# Editing a minibinder against a HAD family hydrolase

The binder covered a surface built from a largely polar helix, the adjoining loop with its exposed phenylalanine, and a separate stretch of short helices and loops. That surface belonged to a HAD family hydrolase from unclassified Candidatus Saccharibacteria, whose sequence here may represent just one domain.

Target sequence: MKVEAIIFDCFGVLYQGSLDHLMELCPKDRRRELKDISHSFDYGFVDSREFIDQVAEILAMTADAVTEIMQRAHVKNVLLTDYIHQLRKSYKVAMLSNIGRGTMSSLFSSEELDDLFDVVVLSGDIGMAKPEVRIYEHTSMLLGVSEDRCVMIDDMLPNLSGAEAAGMSAVLYRDVADLRKELSERFGVQ

Starting minibinder, 63 residues: VDWMEHIEALMENSFLAENPELQRLFEELKAAYERGGRGSPEFKRAFAEFQRAFNEELYEQER

This is the structural model for those sequences.
């Protein structure tokens, strides 16, 4: 058990995200369209203005209403950010997020990101996304830690499978207490 | 940063660089951008086709 780096997802882990809520509001026959534009946003092919405008059309809402829904849904997981400060005393820590360009600055200041993470990898900045193996390999390369010494923490099973395909260990995130227990029992992380 | 310059950089990093049909559609999109910009009907049609093909390829890889 040789963990040297711990990699965190953002939405569903560090923050509540808005996509699940937007999907609940979306007519069932238009959910594929919402998913498609979300993928394009996550890969960086669609900017935030275009993303919001297309979501507004799909949901039959104003762009301002969509923006408000997204902003209200974003709730920081302070228990986890406190734990990350502790982990950084002994481990390298990264964020690896599927996220559209320009969204991260509304979630964390640059100072907060520097305090929490050694490396931040955002899908929309580089044209790769989870669960593609190459984004995990890219993250490992930036950390300077081989994949078999990395643990990926994510709330989405396909993303955990992608991390394992890249040679990392993976942990399904549920809450901070479960995470602490699993990291301790499986990897000796305190 | 110019939109086309940004998208070209993303294409080089993504799985899309390995797909000839997506490369062809991207070249058509680039040509439409050069002729009329992001607001032109030609660009909007080319972008819709690129986006459709991109998502279809992504779903194929997810299986």
């Amino acid at each position: 058990m040789k963990v040297e780096a711990i990699i965190f997802d953002c939405f569903g882990v560090l923050y509540q995200g808005s996509l699940d809520h937007l999907m609940e509001l979306c007519p069932k026959d238009r959910r594929r369209e919402l998913k498609d534009i979300s993928h394009s946003f996550d890969y960086g092919f669609v900017d935030s203005r275009e993303f919001i405008d297309q979501v507004a059309e799909i949901l039959a809402m104003t762009a301002d209403a969509v923006t408000e829904i997204m902003q209200r849904a974003h709730v920081k997981n302070v228990l986890l950010t406190d734990y990350i400060h502790q982990l950084r005393k002994s481990y390298k820590v990264a964020m690896l997020s599927n996220i559209g360009r320009g969204t991260m600055s509304s979630l964390f200041s640059s100072e907060e990101l520097d305090d929490l993470f050694d490396v931040v990898v955002l899908s929309g900045d580089i044209g790769m996304a989870k669960p593609e193996v190459r984004i995990y390999e890219h993250t490992s390369m930036l950390l300077g830690v081989s994949e078999d010494r990395c643990v990926m923490i994510d709330d989405m099973l396909p993303n955990l499978s992608g991390a394992e395909a890249a040679g990392m260990s993976a942990v399904l995130y549920r809450d901070v207490a479960d995470l602490r227990k699993e990291l301790s029992e499986r990897f000796g992380v305190q | 940063v110019d939109w086309m310059e940004h998208i070209e950089a993303l294409m080089e990093n993504s799985f899309l660089a390995e797909n000839p049909e997506l490369q062809r559609l991207f070249e058509e999109l680039k040509a439409a951008y050069e002729r009329g910009g992001r607001g032109s009907p030609e660009f909007k049609r080319a972008f819709a086709e690129f986006q459709r093909a991109f998502n279809e390829e992504l779903y194929e890889q997810e299986r």

Nothing here rests on a binding measurement: every structure and every effect was predicted.

In the starting model, the binder's first and third helices gathered hydrophobic side chains around the target's Phe45. The third helix also ran along the target's helix from Arg32 to Tyr43, while the loop after the first helix met the target's Glu132 and Arg134. Each candidate carried edits to the binder and was compared with the template, meaning the best design up to that point.

## 1. L10R/Y59K

L10R/Y59K was predicted to diminish binding. In the binder's first helix, Leu10 had rested against the target's Gly44, Phe45, Ile126 and Gly127. Arginine kept much of that contact and added hydrogen bonds to the target backbone at Gly124 and Asp125, but brought its positive charge near the target's Arg101. In the third helix, Lys59 gave up tyrosine's hydrogen bonds to the target's Arg32 and Asp36 and faced Arg32 with a like charge. Either repulsion could have contributed, and the starting design remained the template.

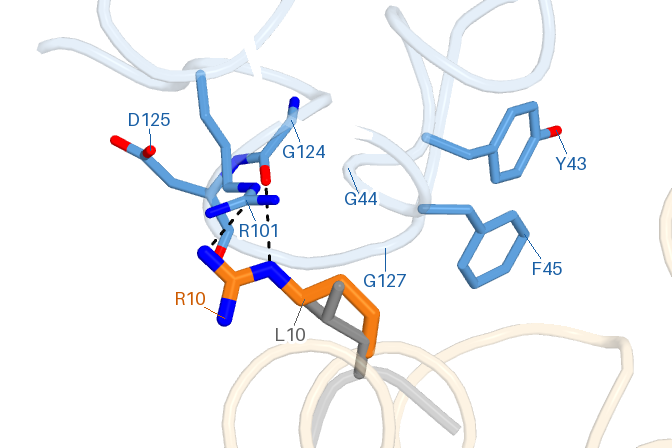
L10R, with the old side chain in gray, the new one in orange, and target residues including Phe45, Arg101, Gly124 and Asp125 in blue. The close-ups each come from a single predicted structure, whose polar contacts are dashed; the text goes by what most predictions agree on, which may be fewer bonds.

## 2. I7L/Y59I

The pair I7L/Y59I was predicted to be deleterious and was set aside. Leu7, in the binder's first helix, touched the target's Phe45 as isoleucine had. Position 59 changed more: tyrosine had spanned the target's Arg32, Lys35, Asp36 and His39, whereas isoleucine reached only Arg32 and could not hydrogen-bond through its side chain. The binder's Asn55 also lost its bond to His39. These losses suggested that Y59I was the costlier edit, although the pairing left that unproven.

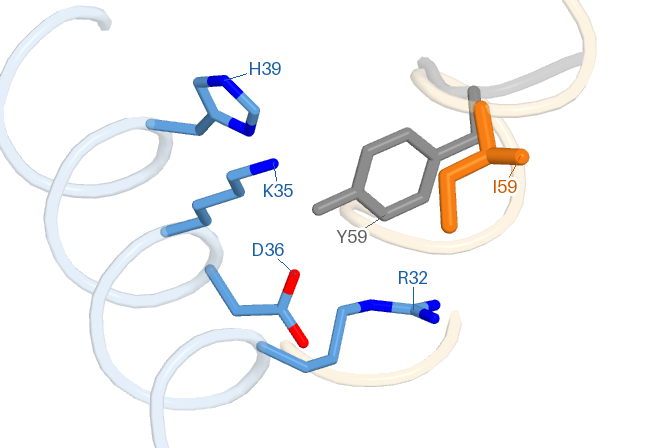
Y59I beside the target's Arg32, Lys35, Asp36 and His39.

## 3. E62M

E62M was predicted to be neutral. Near the end of the binder's third helix, Glu62 had only grazed the target's Lys35 and His39, and methionine found no lasting partner. The binder's Tyr59 slipped away from Lys35 without evident cost. Removing such a loosely engaged charge apparently mattered little, and the template stood.

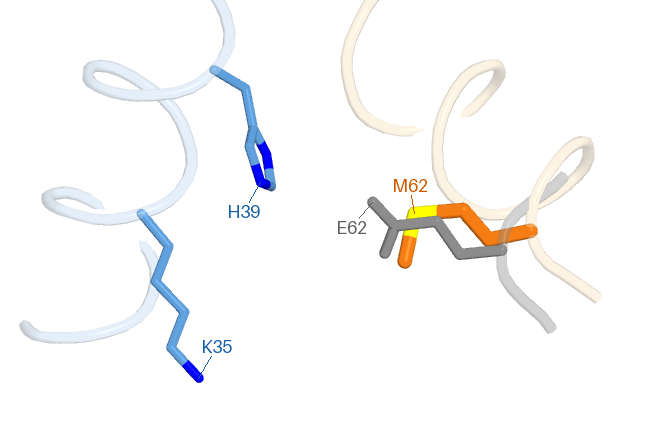
E62M near the target's Lys35 and His39.

## 4. F15L/E56Y

Predicted binding fell with F15L/E56Y, which was not kept. The binder's Phe15, in the loop after the first helix, had lain against the target's Tyr43 and Glu132, while Glu56 in the third helix had no regular contact. The candidate could not be placed reliably on the target, so its new contacts were unknown. Leucine may have fitted the loop site poorly, but an effect of Tyr56 could not be excluded.

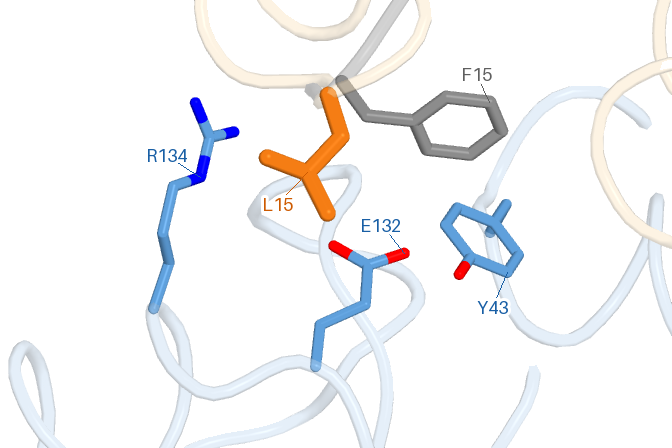
F15L with the target's Tyr43, Glu132 and Arg134.

## 5. S14D/L58V

S14D/L58V was predicted to be strongly deleterious and was discarded. The binder's loop residue Ser14 had brushed the target's Gly127 and Arg134, and Leu58 in the third helix had leaned on the target's His39 and Tyr43. No dependable arrangement emerged for this candidate. Valine is shorter and less suited to helices than leucine, and aspartate introduced a charge at the interface, so either edit was a plausible cause.

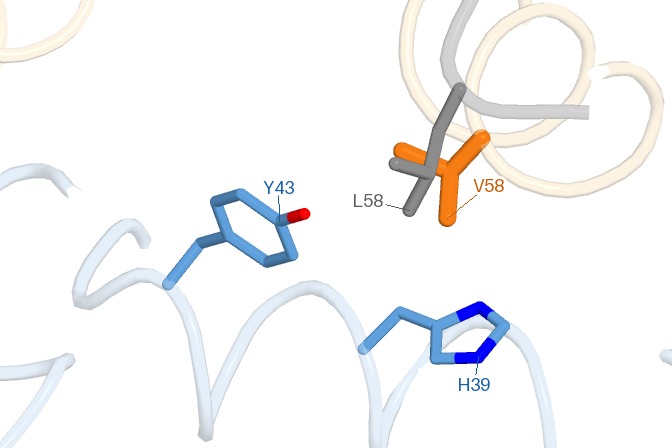
L58V opposite the target's His39 and Tyr43.

## 6. F15Q/N55L

F15Q/N55L was predicted to boost binding and became the template. Where the binder's Phe15 had touched the target's Tyr43 and Glu132, Gln15 lay against Arg134 and used its backbone to hydrogen-bond with Glu132. A polar residue plausibly suited those charged neighbors. In the third helix, Leu55 kept contact with the target's Asp36 but gave up asparagine's hydrogen bonds to the Asp36 backbone and His39.

The first helix also changed partners. The binder's His6 left the target's Arg101 and bonded to the Tyr43 backbone, while the binder's Trp3 bonded to the backbone of the target's Phe45. Neither edit could be credited separately.

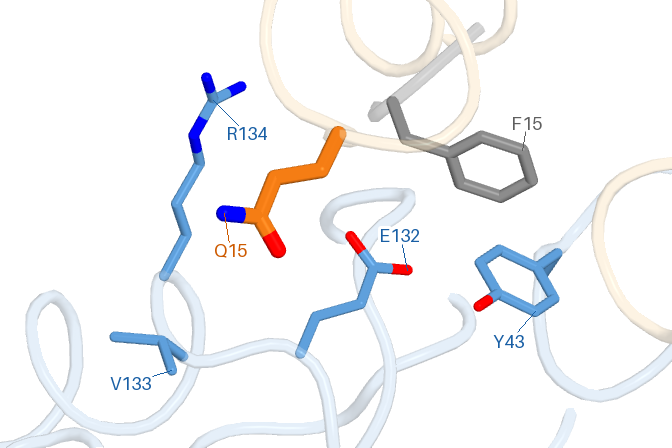
F15Q among the target's Tyr43, Glu132, Val133 and Arg134.

## 7. H6L/L10E

A large drop in predicted binding followed H6L/L10E, and the template was retained. Both edits lay in the binder's first helix, where His6 had bonded to the target's Tyr43 backbone and Leu10 had contacted the target's Tyr43, Phe45 and Gly127. The resulting complex was too uncertain to interpret. Leucine's side chain could not replace the histidine hydrogen bond, and glutamate would have put a charge against a largely nonpolar patch, either of which might explain the loss.

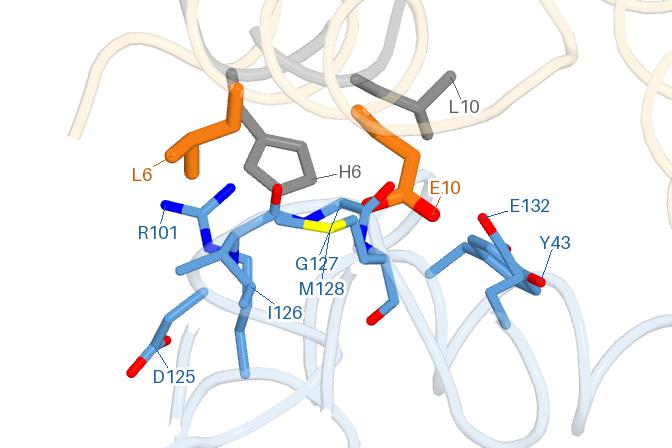
H6L/L10E laid onto the earlier design's pose, with target residues including Tyr43, Arg101, Ile126 and Gly127.

## 8. E12A/F54L

E12A/F54L was predicted to diminish binding sharply and went no further. The binder's Glu12, in the first helix, had only skimmed the target's Arg134, whereas Phe54 in the third helix had nestled against the target's Tyr43 and Phe45. The model gave no trustworthy placement for the candidate. Losing a broad ring from that aromatic cluster seemed the likelier cause, though the edits were not separated.

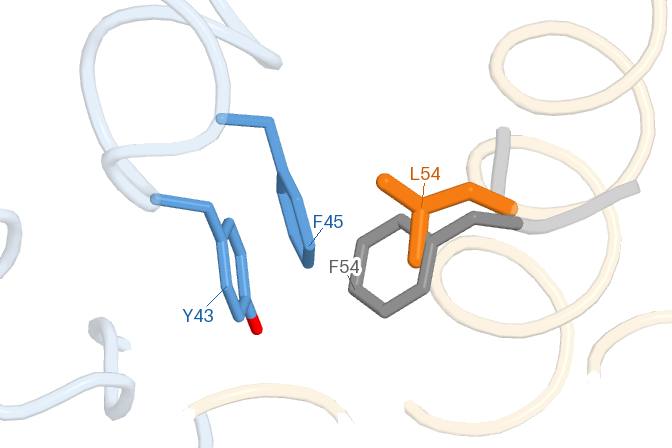
F54L against the target's Tyr43 and Phe45.

## 9. Y59M

On its own, Y59M was predicted to be highly deleterious. The binder's Tyr59 had stretched across the target's Arg32, Lys35, Asp36 and His39, hydrogen-bonding to Asp36. With methionine, the binder had no well-defined position. A flexible, nonpolar chain presumably could not substitute for a rigid ring with a polar tip, and tyrosine stayed.

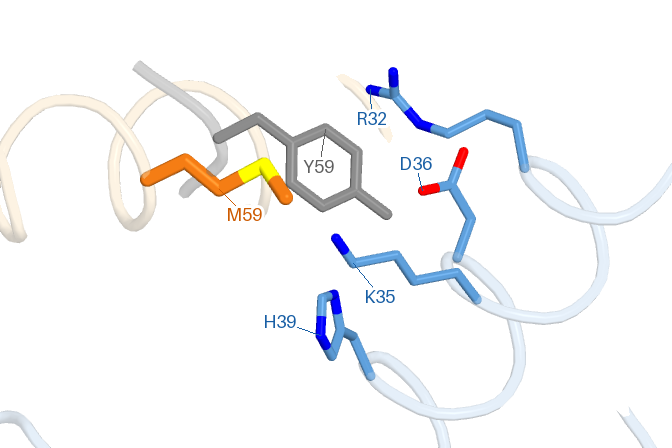
Y59M facing the target's Arg32, Lys35, Asp36 and His39.

## 10. Y59F

Y59F was predicted to diminish binding greatly and was rejected. Phenylalanine preserved the ring of the binder's Tyr59 and removed only the hydroxyl, yet the complex could no longer be modelled with confidence. This pointed to the hydroxyl, and probably its bond to the target's Asp36, as important. That reading also fitted lysine, isoleucine and methionine, none of which had been seen to reproduce the bond.

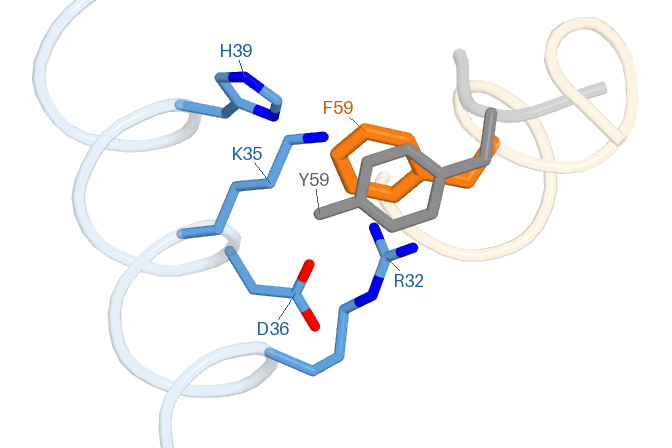
Y59F with the target's Arg32, Lys35, Asp36 and His39.

## 11. L10V/L16Y

The predicted effect of L10V/L16Y was neutral, leaving the template unchanged. The binder's Val10 kept leucine's contacts with the target's Phe45 and Gly127, lost Tyr43, and made a backbone hydrogen bond to Arg134. In the binder's loop, Leu16 had scarcely reached the target's Tyr43 and Glu132, but tyrosine hydrogen-bonded to both. Nearby, the binder's Ser14 lost its bond to Glu132 while Asn13 gained one. The new hydrogen bonds thus came with a reshuffling of old ones and no net benefit.

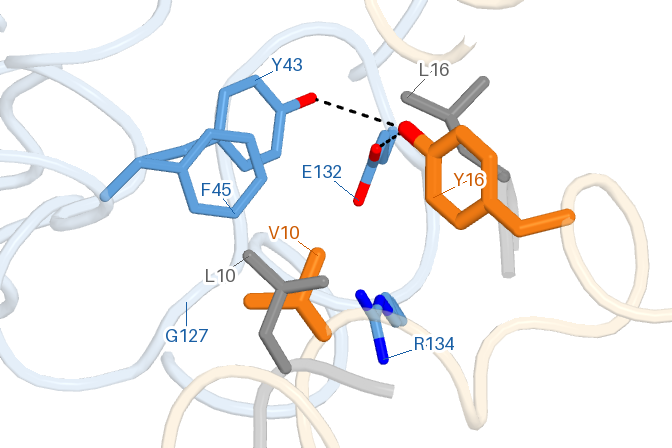
L10V/L16Y with the target's Tyr43, Phe45, Gly127, Glu132 and Arg134.

## 12. E18R

E18R was predicted to be deleterious and was dropped. The binder's loop residue Glu18 had formed a salt bridge with the target's Arg134. Arginine replaced that attraction with neighboring positive charges, which most simply explained the decline.

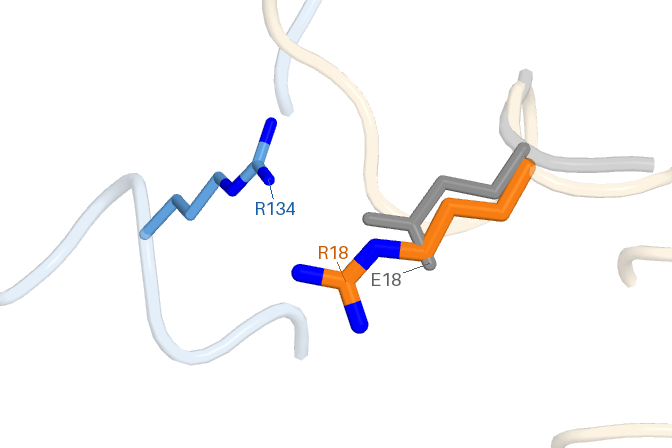
E18R next to the target's Arg134.

## 13. L10V

L10V alone was predicted to boost binding substantially and was carried forward. The binder's Val10 still met the target's Phe45 and Gly127 but no longer touched Tyr43. The contacts alone did not explain so large a gain, although a compact side chain may have let the first helix sit more comfortably beside the target's backbone. Comparison with candidate 11 suggested that L16Y had cancelled the benefit there, despite its hydrogen bonds.

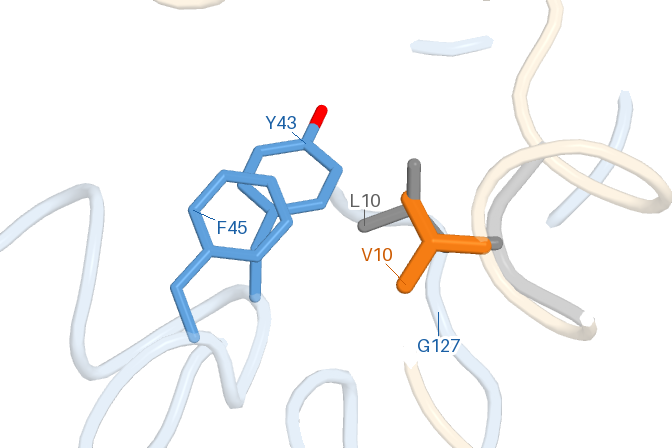
L10V near the target's Tyr43, Phe45 and Gly127.

## 14. F50A/Y59I

With F50A/Y59I, predicted binding diminished steeply, and the template was kept. Both edits were in the binder's third helix. Alanine removed the Phe50 ring from the target's Phe45, and isoleucine removed the tyrosine that bonded to the target's Asp36. No credible complex resulted. Given the earlier sensitivity of position 59, this candidate could not establish how much Phe50 mattered.

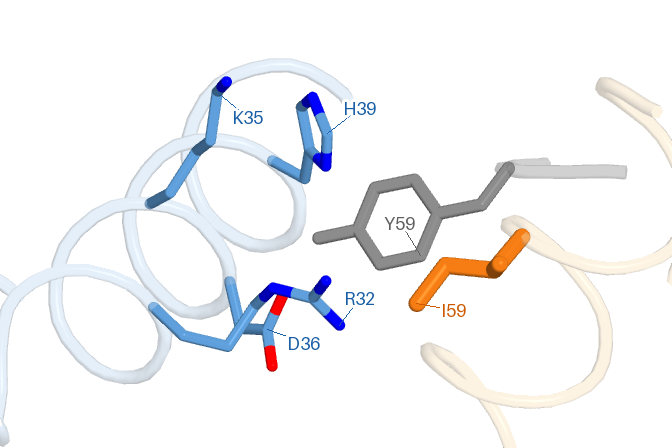
Y59I alongside the target's Arg32, Lys35, Asp36 and His39.

## 15. R63Q

R63Q was predicted to be neutral and was not adopted. At the binder's last position, neither arginine nor glutamine engaged the target consistently, so the charge there seemed to matter little.

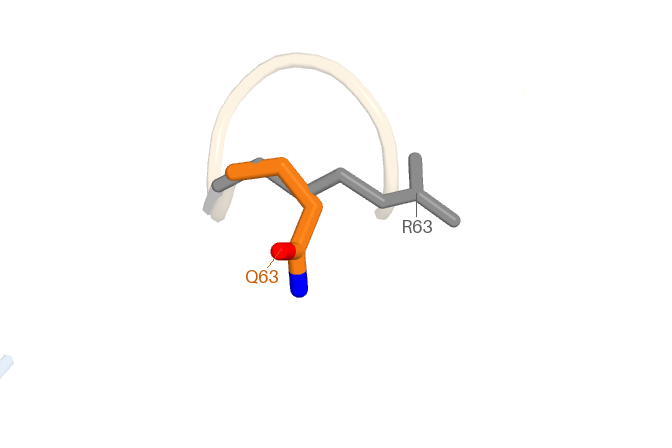
R63Q, with no target residue close enough to be drawn.

## 16. S14N

The edit S14N was predicted to be severely deleterious, so serine remained. In the template, the binder's Ser14 hydrogen-bonded to the target's Glu132, but asparagine bonded to the Gly127 backbone instead. The binder's Gln15 lost its bonds to the target's Glu132 and Val133, and the binder's Glu18 lost its salt bridge to Arg134. A slightly larger side chain apparently unsettled the loop's polar network, which might also have happened with aspartate in candidate 5.

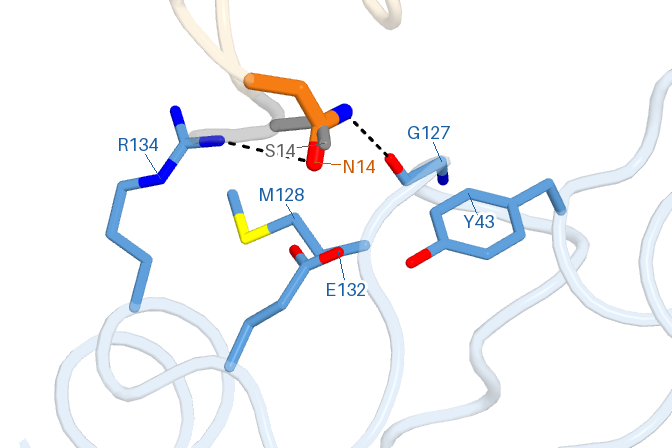
S14N among the target's Gly127, Met128, Glu132 and Arg134.

## 17. Q61L

Q61L was predicted to be beneficial and entered the template. Late in the binder's third helix, Gln61 had lacked a stable partner, whereas leucine settled against the target's Pro131 and Glu132. The binder's Glu62 also gained contact with the target's Pro131 and Pro158, and the binder's Leu16 with Glu132. Proline rings and the carbon portion of glutamate offer nonpolar surface, so leucine probably helped by extending the interface over them.

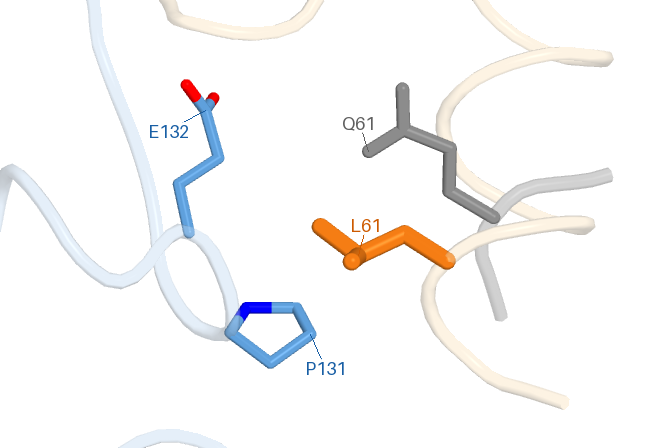
Q61L beside the target's Pro131 and Glu132.

## 18. H6F

H6F was predicted to diminish binding and was left out. The binder's His6 had touched the target's Gly44 and hydrogen-bonded to the Tyr43 backbone. Phenylalanine lay against the target's Arg101 instead. Like leucine in candidate 7, it lacked a polar side-chain group, suggesting that this position needed a hydrogen bond more than hydrophobic bulk.

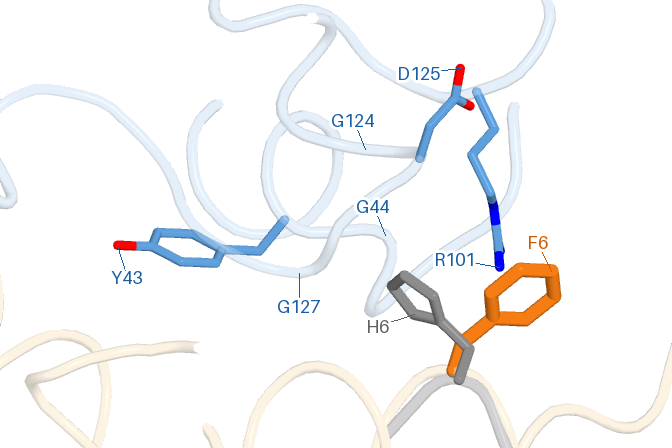
H6F with target residues including Tyr43, Gly44 and Arg101.

## What the predictions favored

The best design was candidate 17, carrying L10V/F15Q/N55L/Q61L. It had a confidently modelled interface and was predicted to bind far better than the starting design.

Final sequence: VDWMEHIEAVMENSQLAENPELQRLFEELKAAYERGGRGSPEFKRAFAEFQRAFLEELYELER

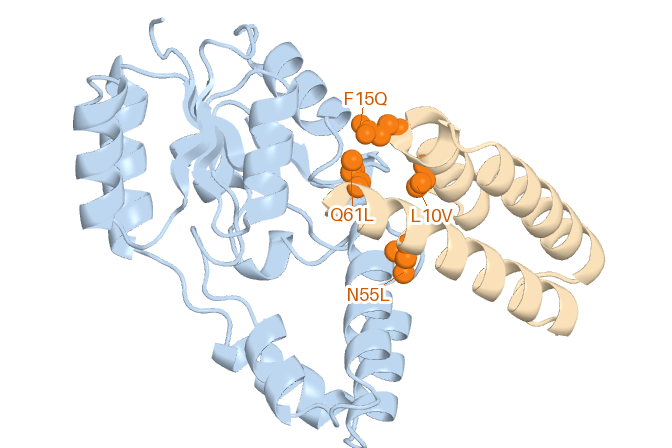
The whole final complex, with the target in pale blue, the binder in pale orange and the side chains that differ from the start as orange spheres.

The predictions favored a hydrophobic cluster around the target's Phe45, supplied by the binder's Ile7, Val10, Phe47, Phe50 and Phe54. Compact valine was clearly preferred to leucine at position 10, while evidence for the others came from contacts or paired edits. Along the target's helix, the favored binder residues were leucine at 55 and 58 and especially tyrosine at 59, bonded to the target's Asp36. Leucine at 61 added nonpolar contact with the target's Pro131.

Elsewhere the predictions favored precisely placed polar groups on the binder: histidine at 6 for the target's Tyr43 backbone, small serine at 14 for Glu132, and glutamate at 18 for Arg134. Glutamine at 15 joined that network, though its benefit was seen only together with Leu55. The changes to avoid were removing the Tyr59 hydroxyl, enlarging Ser14, making position 6 nonpolar, and placing positive charge beside the target's arginines. Charge at 10, tyrosine at 16 and smaller side chains at 50, 54 or 58 also looked unfavorable, with the caution that each was tested only alongside another edit.